# Side-chain substitutions in an antibody Fv modelled against a phage tail assembly protein

The site considered here, on a phage tail assembly protein from Gammaproteobacteria, poses a problem of mixed chemistry. Its largely helical surface places aromatic and aliphatic side chains among acidic and basic ones, so a binder must cover nonpolar patches while accommodating charges of both signs. All structures and binding effects described here are model predictions, not experimental findings.

Target sequence: MSQKYLPITITLQVPTPLDGKEVEKLTMRPPMAADVFAADQASTSDMERDALLFANLTDTTAEFIKSLSFYDYKRVEQANDLFLLPIPVHLDRRSSLFPAPEEAVSESSNDSPS

Starting Fv sequence: VH: EVQLVESGGGLVQPGGSLRLSCAASGFDLLNYDIHWVRQAPGKGLEWVASISEFILKSYYADSVKGRFTISADTSKNTAYLQMNSLRAEDTAVYYCARDLYDDRRSDDYWGQGTLVTVSS VL: DIQMTQSPSSLSASVGDRVTITCRASQSIRDGLAWYQQKPGKAPKLLIYSASNLQSGVPSRFSGSRSGTDFTLTISSLQPEDFATYYCQQSFSRRYTFGQGTKVEIK

Co-folded model of the target and the binder:
Amino acid sequence: MSQKYLPITITLQVPTPLDGKEVEKLTMRPPMAADVFAADQASTSDMERDALLFANLTDTTAEFIKSLSFYDYKRVEQANDLFLLPIPVHLDRRSSLFPAPEEAVSESSNDSPS
Amino acid sequence: EVQLVESGGGLVQPGGSLRLSCAASGFDLLNYDIHWVRQAPGKGLEWVASISEFILKSYYADSVKGRFTISADTSKNTAYLQMNSLRAEDTAVYYCARDLYDDRRSDDYWGQGTLVTVSS
Amino acid sequence: DIQMTQSPSSLSASVGDRVTITCRASQSIRDGLAWYQQKPGKAPKLLIYSASNLQSGVPSRFSGSRSGTDFTLTISSLQPEDFATYYCQQSFSRRYTFGQGTKVEIK
Repeated sequence: MSQKYLPITITLQVPTPLDGKEVEKLTMRPPMAADVFAADQASTSDMERDALLFANLTDTTAEFIKSLSFYDYKRVEQANDLFLLPIPVHLDRRSSLFPAPEEAVSESSNDSPS
Repeated sequence: EVQLVESGGGLVQPGGSLRLSCAASGFDLLNYDIHWVRQAPGKGLEWVASISEFILKSYYADSVKGRFTISADTSKNTAYLQMNSLRAEDTAVYYCARDLYDDRRSDDYWGQGTLVTVSS
Repeated sequence: DIQMTQSPSSLSASVGDRVTITCRASQSIRDGLAWYQQKPGKAPKLLIYSASNLQSGVPSRFSGSRSGTDFTLTISSLQPEDFATYYCQQSFSRRYTFGQGTKVEIK
């Protein structure tokens, strides 16, 4: 089986509203050349191009991307950076920056007394 | 303990070349960004170049693009700044600095700098 | 590139004074701004990151704030060891840029 890019889940430090609903995490799909080309054609600046690209890859809007906290915006940028690596390197390094949640909910306060 | 040690500075004539080294210890260069920042005598700080081995990318200030090349040798845990076509305005103390590629925490580690003098 | 316009270029103040240094970014950088302190012959030292977060080990008399593209470093009660030059640096773009610096002199 050949390796492939996998979507990256980004947990937001600051939950951010999209159309009135709080968003706590994003999923970025691997970019295709067409995504990059479309964002470049639709923008007049590098910052607007990046916002359009990230919005398309996460199925959100450029306004939403621009409304993220600085920390969360840089996390989205880092996710996109990882898709520029060869697939074996991408798979290895994403585990460092975007580890799969190790059933983080399983040890949570769902057993908390009432 | 984290340390960054610059070396390779000296006196060079205009049009000449020099290679600076930034030897890192106490951390793996692969996981961090390394920056070169310079300061001309009596002047402010100017970012020169950065390298991230983690994402295989390098960045340059417009003032040095095409003349300077940043690189790293992860087997020696050392970053380099190759400076070609040097000009008098390149005269400065050159610092290397480390920052985390992942943005979880800001780290602040700098070397003590190495002086480059470009003079006829 | 994003220009950082820092002011004043120098100031003189007495121990105990409140000191304010400003930077203006030429475009939005959100909270992507750091403040550094540099003493003669030494490498810069990070004071504030992400506009307002105090670096570990930095005295609480230092603080940072943002209003749009205007950023402020404040020293609430100047101490003798605060004689230094201060720089802002935008960290939003990977093509980093510094302000011109502010030299703070103790009377």

Binder residues are labelled HC (heavy chain) or LC (light chain), and unlabelled residues belong to the target. Numbering is sequential along each chain and follows no antibody scheme. Each design is made from, and compared with, the current lead, which is initially the starting Fv.

## HC Arg104Tyr

HC Arg104, in CDR-H3, lies near the like charge of Arg75. The HC Arg104Tyr variant looks like neither a better nor a worse binder than the current lead in the prediction, and is not retained.

The tyrosine packs against Lys74 and Gln78 and hydrogen-bonds to the latter, while HC Glu53 loses a backbone hydrogen bond to Arg93. Removing the charge is apparently not enough to help, or the gains and the loss cancel.

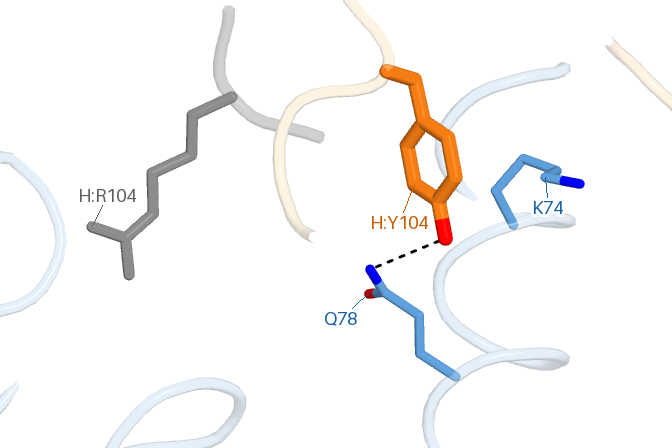
HC Arg104Tyr near Lys74 and Gln78, with the old binder laid onto the new pose and the old side chain in gray, the new one in orange and target residues in blue. In every panel, a dashed line is a polar contact in that particular model; the discussion ignores those that don't recur across predictions.

## HC Phe54Gln

HC Phe54, in CDR-H2, packs against Arg93 and Leu97 and makes a backbone hydrogen bond to Arg93. With HC Phe54Gln, the Fv likely ranks below the current lead in predicted binding.

Glutamine keeps the hydrogen bond and the Leu97 contact but no longer packs on Arg93. HC Tyr101 also loses its hydrogen bonds and its Leu97 contact, which new light-chain packing on Met47 and Lys66 does not offset. The flat ring probably covers the arginine and supports neighbouring contacts better than a flexible amide can.

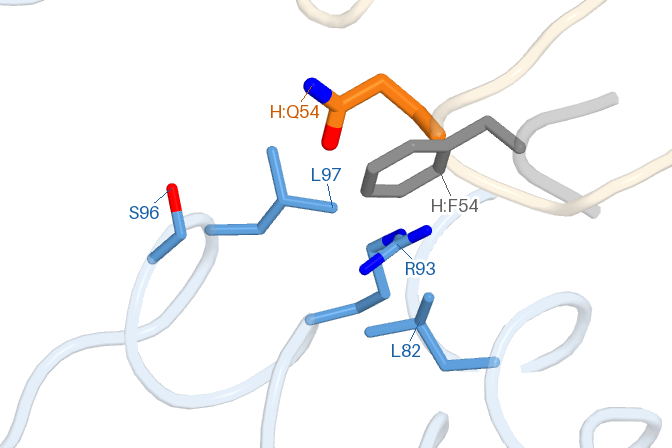
HC Phe54Gln with Leu82, Arg93, Ser96 and Leu97.

## HC Asp103Ser

HC Asp103, in CDR-H3, only grazes Gln78. With HC Asp103Ser introduced, predicted affinity holds steady, and the current lead stands.

Serine makes marginal contact with Phe70, Lys74 and Gln78. The HC Glu53 hydrogen bond to Arg93 and the packing of HC Asp102 on Leu97 disappear at no evident cost, suggesting that neither is essential.

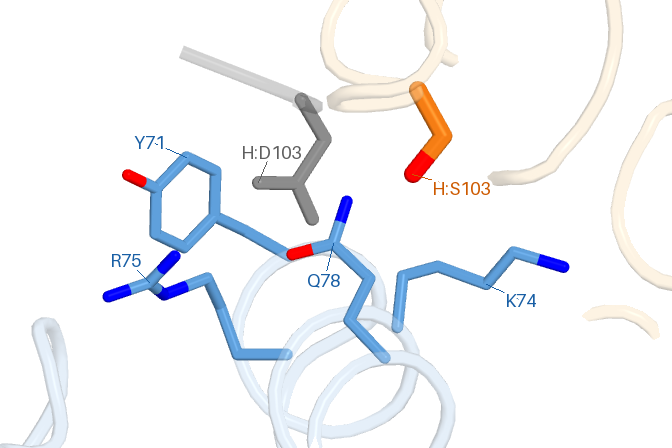
HC Asp103Ser with Tyr71, Lys74, Arg75 and Gln78.

## HC Phe54Ile and LC Arg94Phe

HC Phe54 rests on Arg93 and Leu97, while LC Arg94, in CDR-L3, forms salt bridges with Glu77 and Asp81 close to the like charge of Lys74. The double variant looks like a far worse binder than the current lead in the model.

It cannot be placed on the target with confidence, so its contacts are unknown. Losing the ring at one position and the partner for the acidic residues at the other could each be costly, but the effects cannot be separated.

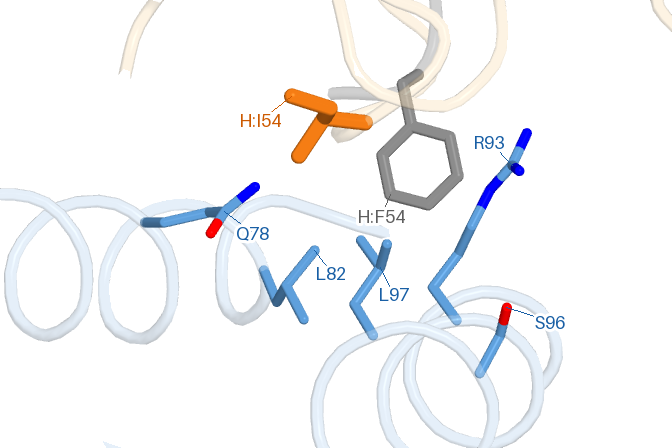
HC Phe54Ile with Gln78, Leu82, Arg93, Ser96 and Leu97.

## HC Tyr101Lys

HC Tyr101, in CDR-H3, packs on Gln78 and Leu97, hydrogen-bonds to Asp81 and makes a backbone hydrogen bond to Gln78. With HC Tyr101Lys, the Fv is predicted to rank below the current lead.

Although lysine could in principle pair with Asp81, it finds no stable contact, and HC Asp102 leaves Leu97. The position seems to favor a rigid ring with a polar tip over a mobile charge.

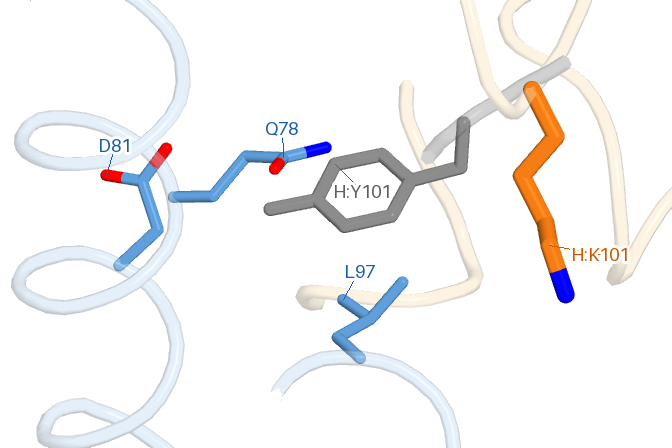
HC Tyr101Lys with Gln78, Asp81 and Leu97.

## LC Asp31Tyr

LC Asp31, in CDR-L1, lightly brushes Phe70. With LC Asp31Tyr introduced, predicted affinity falls sharply.

No reliable binding mode emerges. The ring may be too bulky for the space beside Phe70, but the slight original contact does not explain so large an effect.

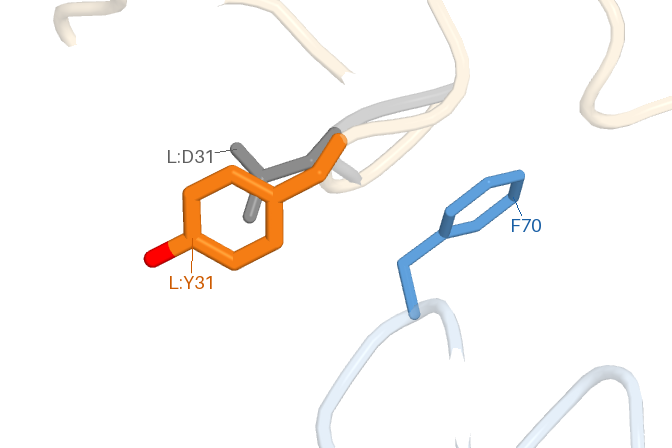
LC Asp31Tyr beside Phe70, with the variant laid onto the earlier design's pose.

## HC Arg104Pro

HC Arg104 still sits near the positive charge of Arg75. The HC Arg104Pro variant is predicted to be a better binder and becomes the current lead.

Proline packs against Phe70, Tyr71 and Lys74. HC Asp102 leaves Leu97 to pack on Lys74 and form a salt bridge with it, despite coming near Glu77, while the backbone hydrogen bonds from HC Glu53 to Arg93 and HC Tyr101 to Gln78 are lost. Since tyrosine also removes the charge without benefit, the gain probably reflects proline's compact fit against the aromatic pair and its restraint of the loop.

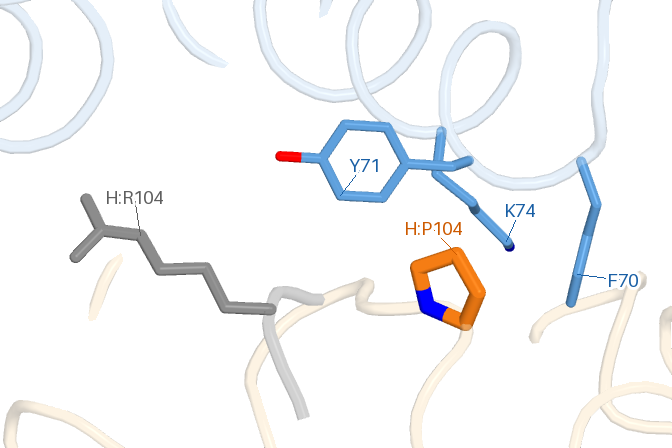
HC Arg104Pro with Phe70, Tyr71 and Lys74, the old binder laid onto the new pose.

## HC Asp33Asn

HC Asp33, in CDR-H1, has no persistent contact with the target. With HC Asp33Asn, the Fv ranks far below the current lead in predicted binding.

Asparagine makes no stable contact either, yet HC Asp102 loses its packing and salt bridge with Lys74, while LC Ser50 gains contact with Phe70. Because the two side chains are nearly the same shape, the carboxylate may act indirectly, by organizing CDR-H3 or through longer-range electrostatics.

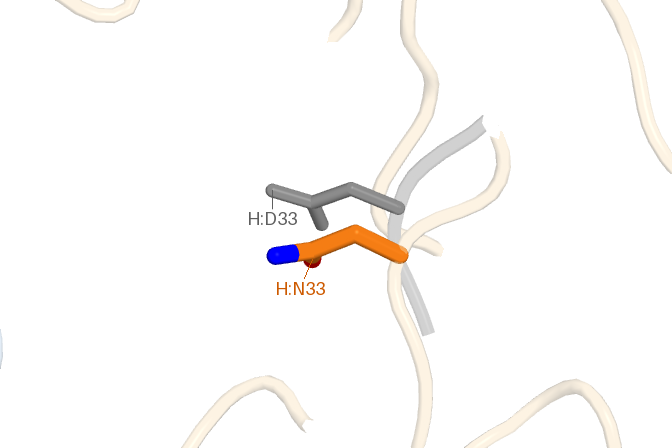
HC Asp33Asn, with no target residue close enough to be drawn.

## HC Pro104Ala

HC Pro104 lies against Phe70, Tyr71 and Lys74. With HC Pro104Ala introduced, computed affinity drops steeply.

Alanine reaches only Phe70, and HC Asp102 disengages from Lys74. Being small and nonpolar is evidently insufficient here, and the proline ring probably supplies both packing surface and a useful backbone conformation.

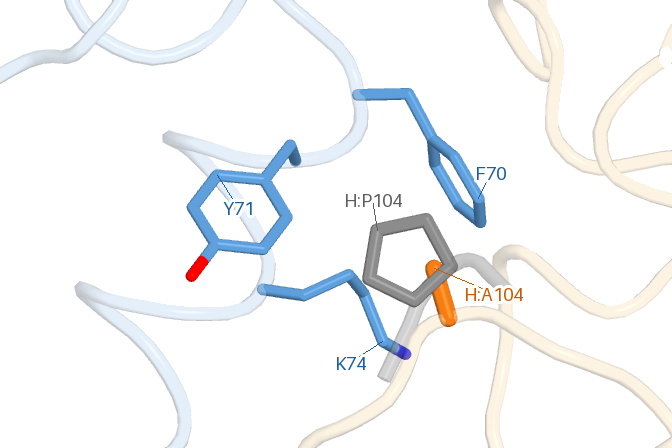
HC Pro104Ala with Phe70, Tyr71 and Lys74.

## HC Leu30Phe and LC Arg30Glu

HC Leu30, in CDR-H1, skims Arg93, and LC Arg30, in CDR-L1, hydrogen-bonds to the backbone of Leu68 in the current lead. The double variant looks like a worse binder in the prediction.

The phenylalanine packs on Arg93 and the glutamate on Phe70, but the Leu68 hydrogen bond is gone and HC Asp102 no longer packs on Lys74. A carboxylate cannot donate a hydrogen bond to a backbone carbonyl, which may matter, although neither substitution is tested alone.

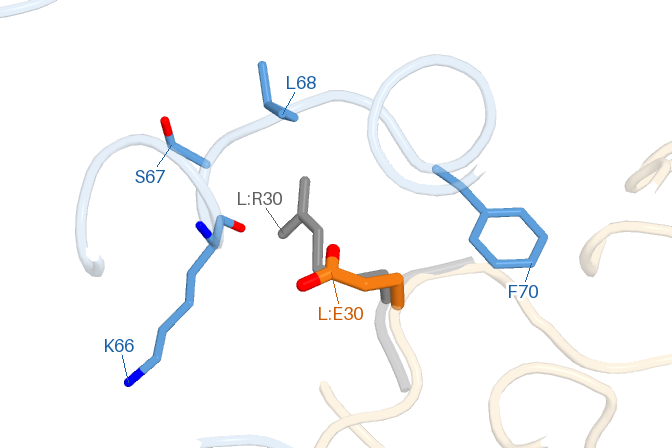
LC Arg30Glu with Lys66, Ser67, Leu68 and Phe70.

## HC Ile55Val and LC Ser91Glu

HC Ile55, in CDR-H2, packs on Asp81, and LC Ser91, in CDR-L3, sits at the fringe of Phe70 and Lys74. With both substitutions, the Fv likely ranks above the current lead in predicted binding, and the pair is carried forward.

Valine contacts Leu85 as well as Asp81. The glutamate remains peripheral, but LC Arg94 is no longer close to the like charge of Lys74. Either a snugger hydrophobic fit or a better local charge balance could be responsible, and neither substitution can take sole credit.

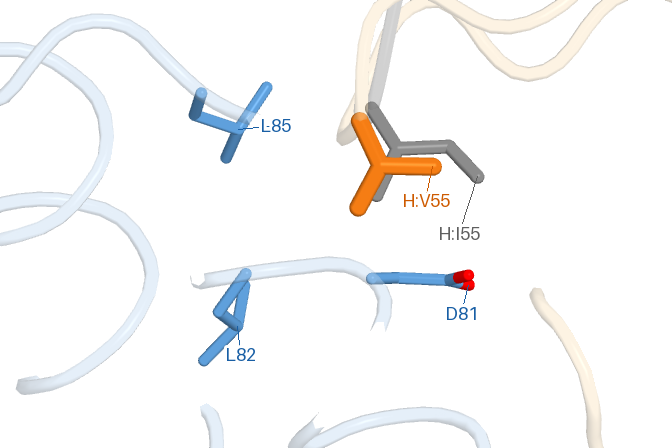
HC Ile55Val with Asp81, Leu82 and Leu85.

## HC Pro104Leu

In the current lead, HC Pro104 continues to pack on Phe70, Tyr71 and Lys74. With HC Pro104Leu introduced, predicted affinity falls.

Leucine keeps Tyr71 and Lys74 but misses Phe70. HC Asp102 trades its Lys74 salt bridge for packing on Leu97, HC Tyr101 regains its backbone bond to Gln78, HC Val55 leaves Leu85, and LC Arg94 again approaches Lys74. This partial return to the starting arrangement suggests that hydrophobic bulk cannot replace proline's control of the loop.

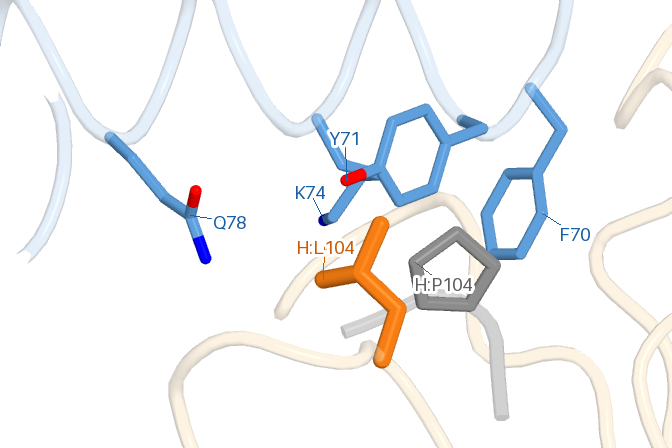
HC Pro104Leu with Phe70, Tyr71, Lys74 and Gln78.

## HC Val55Gly and LC Glu91Leu

HC Val55 packs on Asp81 and Leu85, while LC Glu91 has only glancing contact with Phe70 and Lys74. The double variant is modelled as a far worse binder than the current lead.

Glycine makes no lasting contact, leucine stays peripheral, and the Fv shifts on the target. HC Phe54 loses its hydrogen bond to Arg93 and HC Tyr101 its bond to Asp81, while HC Glu53 moves near the like charge of Asp81. Lost packing, a looser CDR-H2 and removal of the negative charge near Lys74 are all plausible causes.

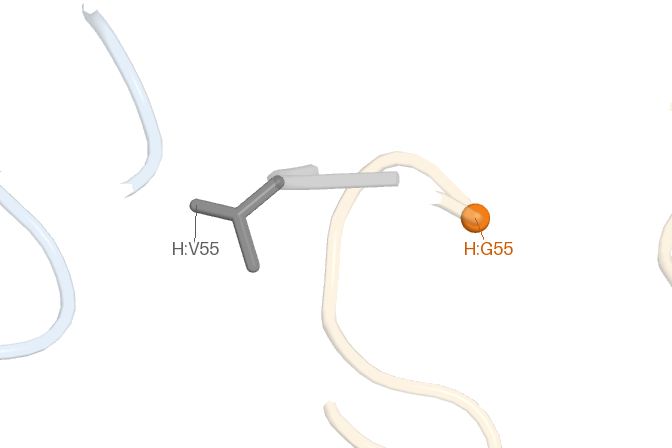
HC Val55Gly, with the old binder laid onto the new pose and no target residue close enough to be drawn.

## HC Glu53Tyr

HC Glu53, in CDR-H2, now makes only slight contact with Arg93. With HC Glu53Tyr, the Fv is expected to rank below the current lead as a binder.

Tyrosine finds no stable partner, and the framework residue LC Ile2 loses contact with Met47. Weaker attraction to Arg93 is possible, but the contacts offer no clear explanation.

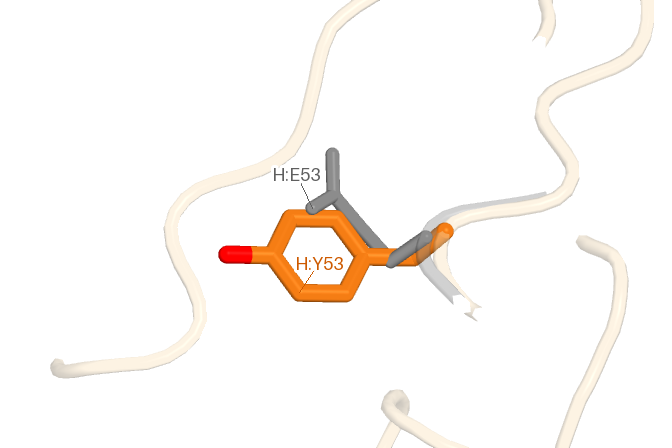
HC Glu53Tyr, with no target residue near enough to be shown.

## LC Arg30Asn

In the current lead, LC Arg30 packs on Lys66 and Tyr73 and hydrogen-bonds to the Lys66 backbone. With LC Arg30Asn introduced, predicted affinity rises, and this design becomes the current lead.

Asparagine hydrogen-bonds to the Leu68 backbone and packs on Phe70. Arginine changes partners from one lead to the next, so the shorter amide may settle more readily against this target loop. It also avoids placing a positive charge beside Lys66 and, unlike glutamate, can still donate a hydrogen bond.

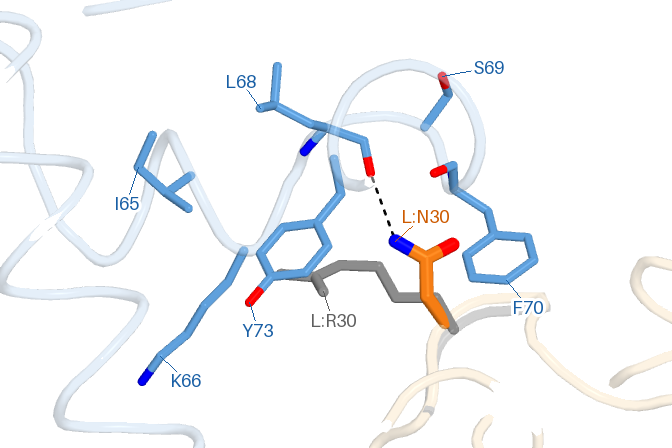
LC Arg30Asn with Lys66, Leu68, Ser69, Phe70 and Tyr73.

## HC Tyr101Leu

HC Tyr101 packs on Gln78 and Leu97 and hydrogen-bonds to Asp81. The HC Tyr101Leu variant looks like a far worse binder than the current lead in the prediction.

Leucine contacts Phe70 instead, HC Asp102 loses its Lys74 salt bridge, and HC Val55 leaves Leu85. New CDR-H2 contacts with Leu82, Leu84 and Arg93 do not compensate. Together with the lysine result, this suggests that tyrosine's combination of ring and hydroxyl helps hold CDR-H3 in place.

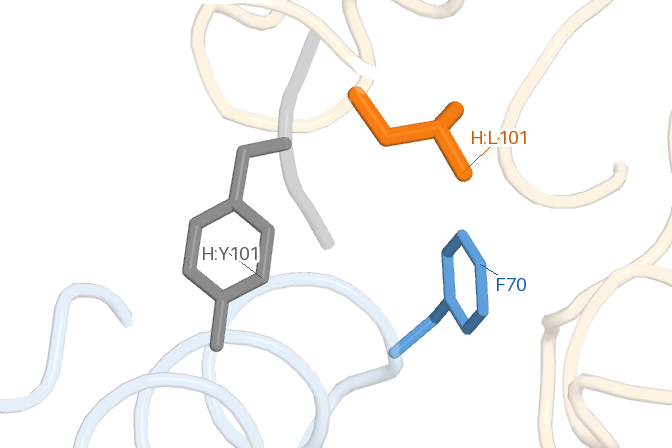
HC Tyr101Leu near Phe70, with the old binder laid onto the new pose.

## Final design and preferences of the target

The best design overall carries HC Ile55Val, HC Arg104Pro, LC Arg30Asn and LC Ser91Glu. It is predicted to bind far better than the starting Fv, and its interface is modelled with confidence.

Final Fv sequence: VH: EVQLVESGGGLVQPGGSLRLSCAASGFDLLNYDIHWVRQAPGKGLEWVASISEFVLKSYYADSVKGRFTISADTSKNTAYLQMNSLRAEDTAVYYCARDLYDDPRSDDYWGQGTLVTVSS VL: DIQMTQSPSSLSASVGDRVTITCRASQSINDGLAWYQQKPGKAPKLLIYSASNLQSGVPSRFSGSRSGTDFTLTISSLQPEDFATYYCQQEFSRRYTFGQGTKVEIK

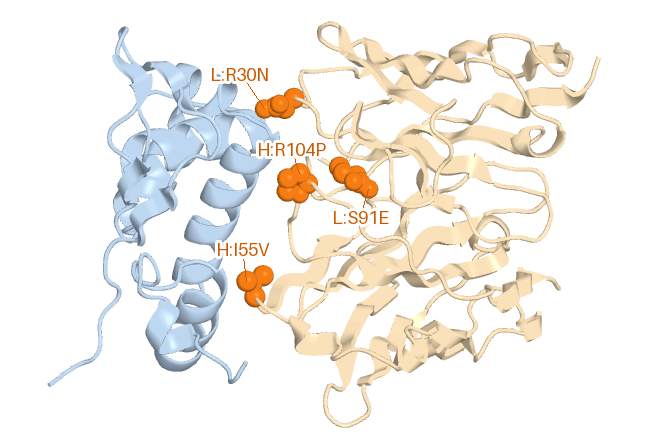
The final complex, with the target in pale blue, the binder in pale orange and side chains that differ from the start as orange spheres.

The predictions favor close, compact packing around Phe70, Tyr71 and Tyr73. Proline at HC 104 and a small, neutral hydrogen-bond donor at LC 30 suit this region, alongside LC Phe92, which spans Met47, Phe70 and Tyr73. On the Leu97 side they favor aromatic rings, with HC Phe54 against Arg93 and HC Tyr101 reaching Gln78 and Asp81. HC Val55 and HC Leu56 provide aliphatic cover for Leu85.

The modelled charges are complementary, with HC Asp102 pairing with Lys74, LC Arg94 with Glu77 and Asp81, and HC Lys57 with Asp81, although none of these residues is substituted alone. The Lys74 salt bridge disappears in several lower-ranked designs and appears sensitive to changes elsewhere in the heavy chain. Glutamate at LC 91 is supported only in combination with HC Val55.

The predictions argue against replacing the rings at HC 54, HC 101 and HC 104, neutralizing HC Asp33, or introducing tyrosine at LC 31 or HC 53. HC 103 accepts serine, but a residue with little or no target contact cannot be assumed free to change.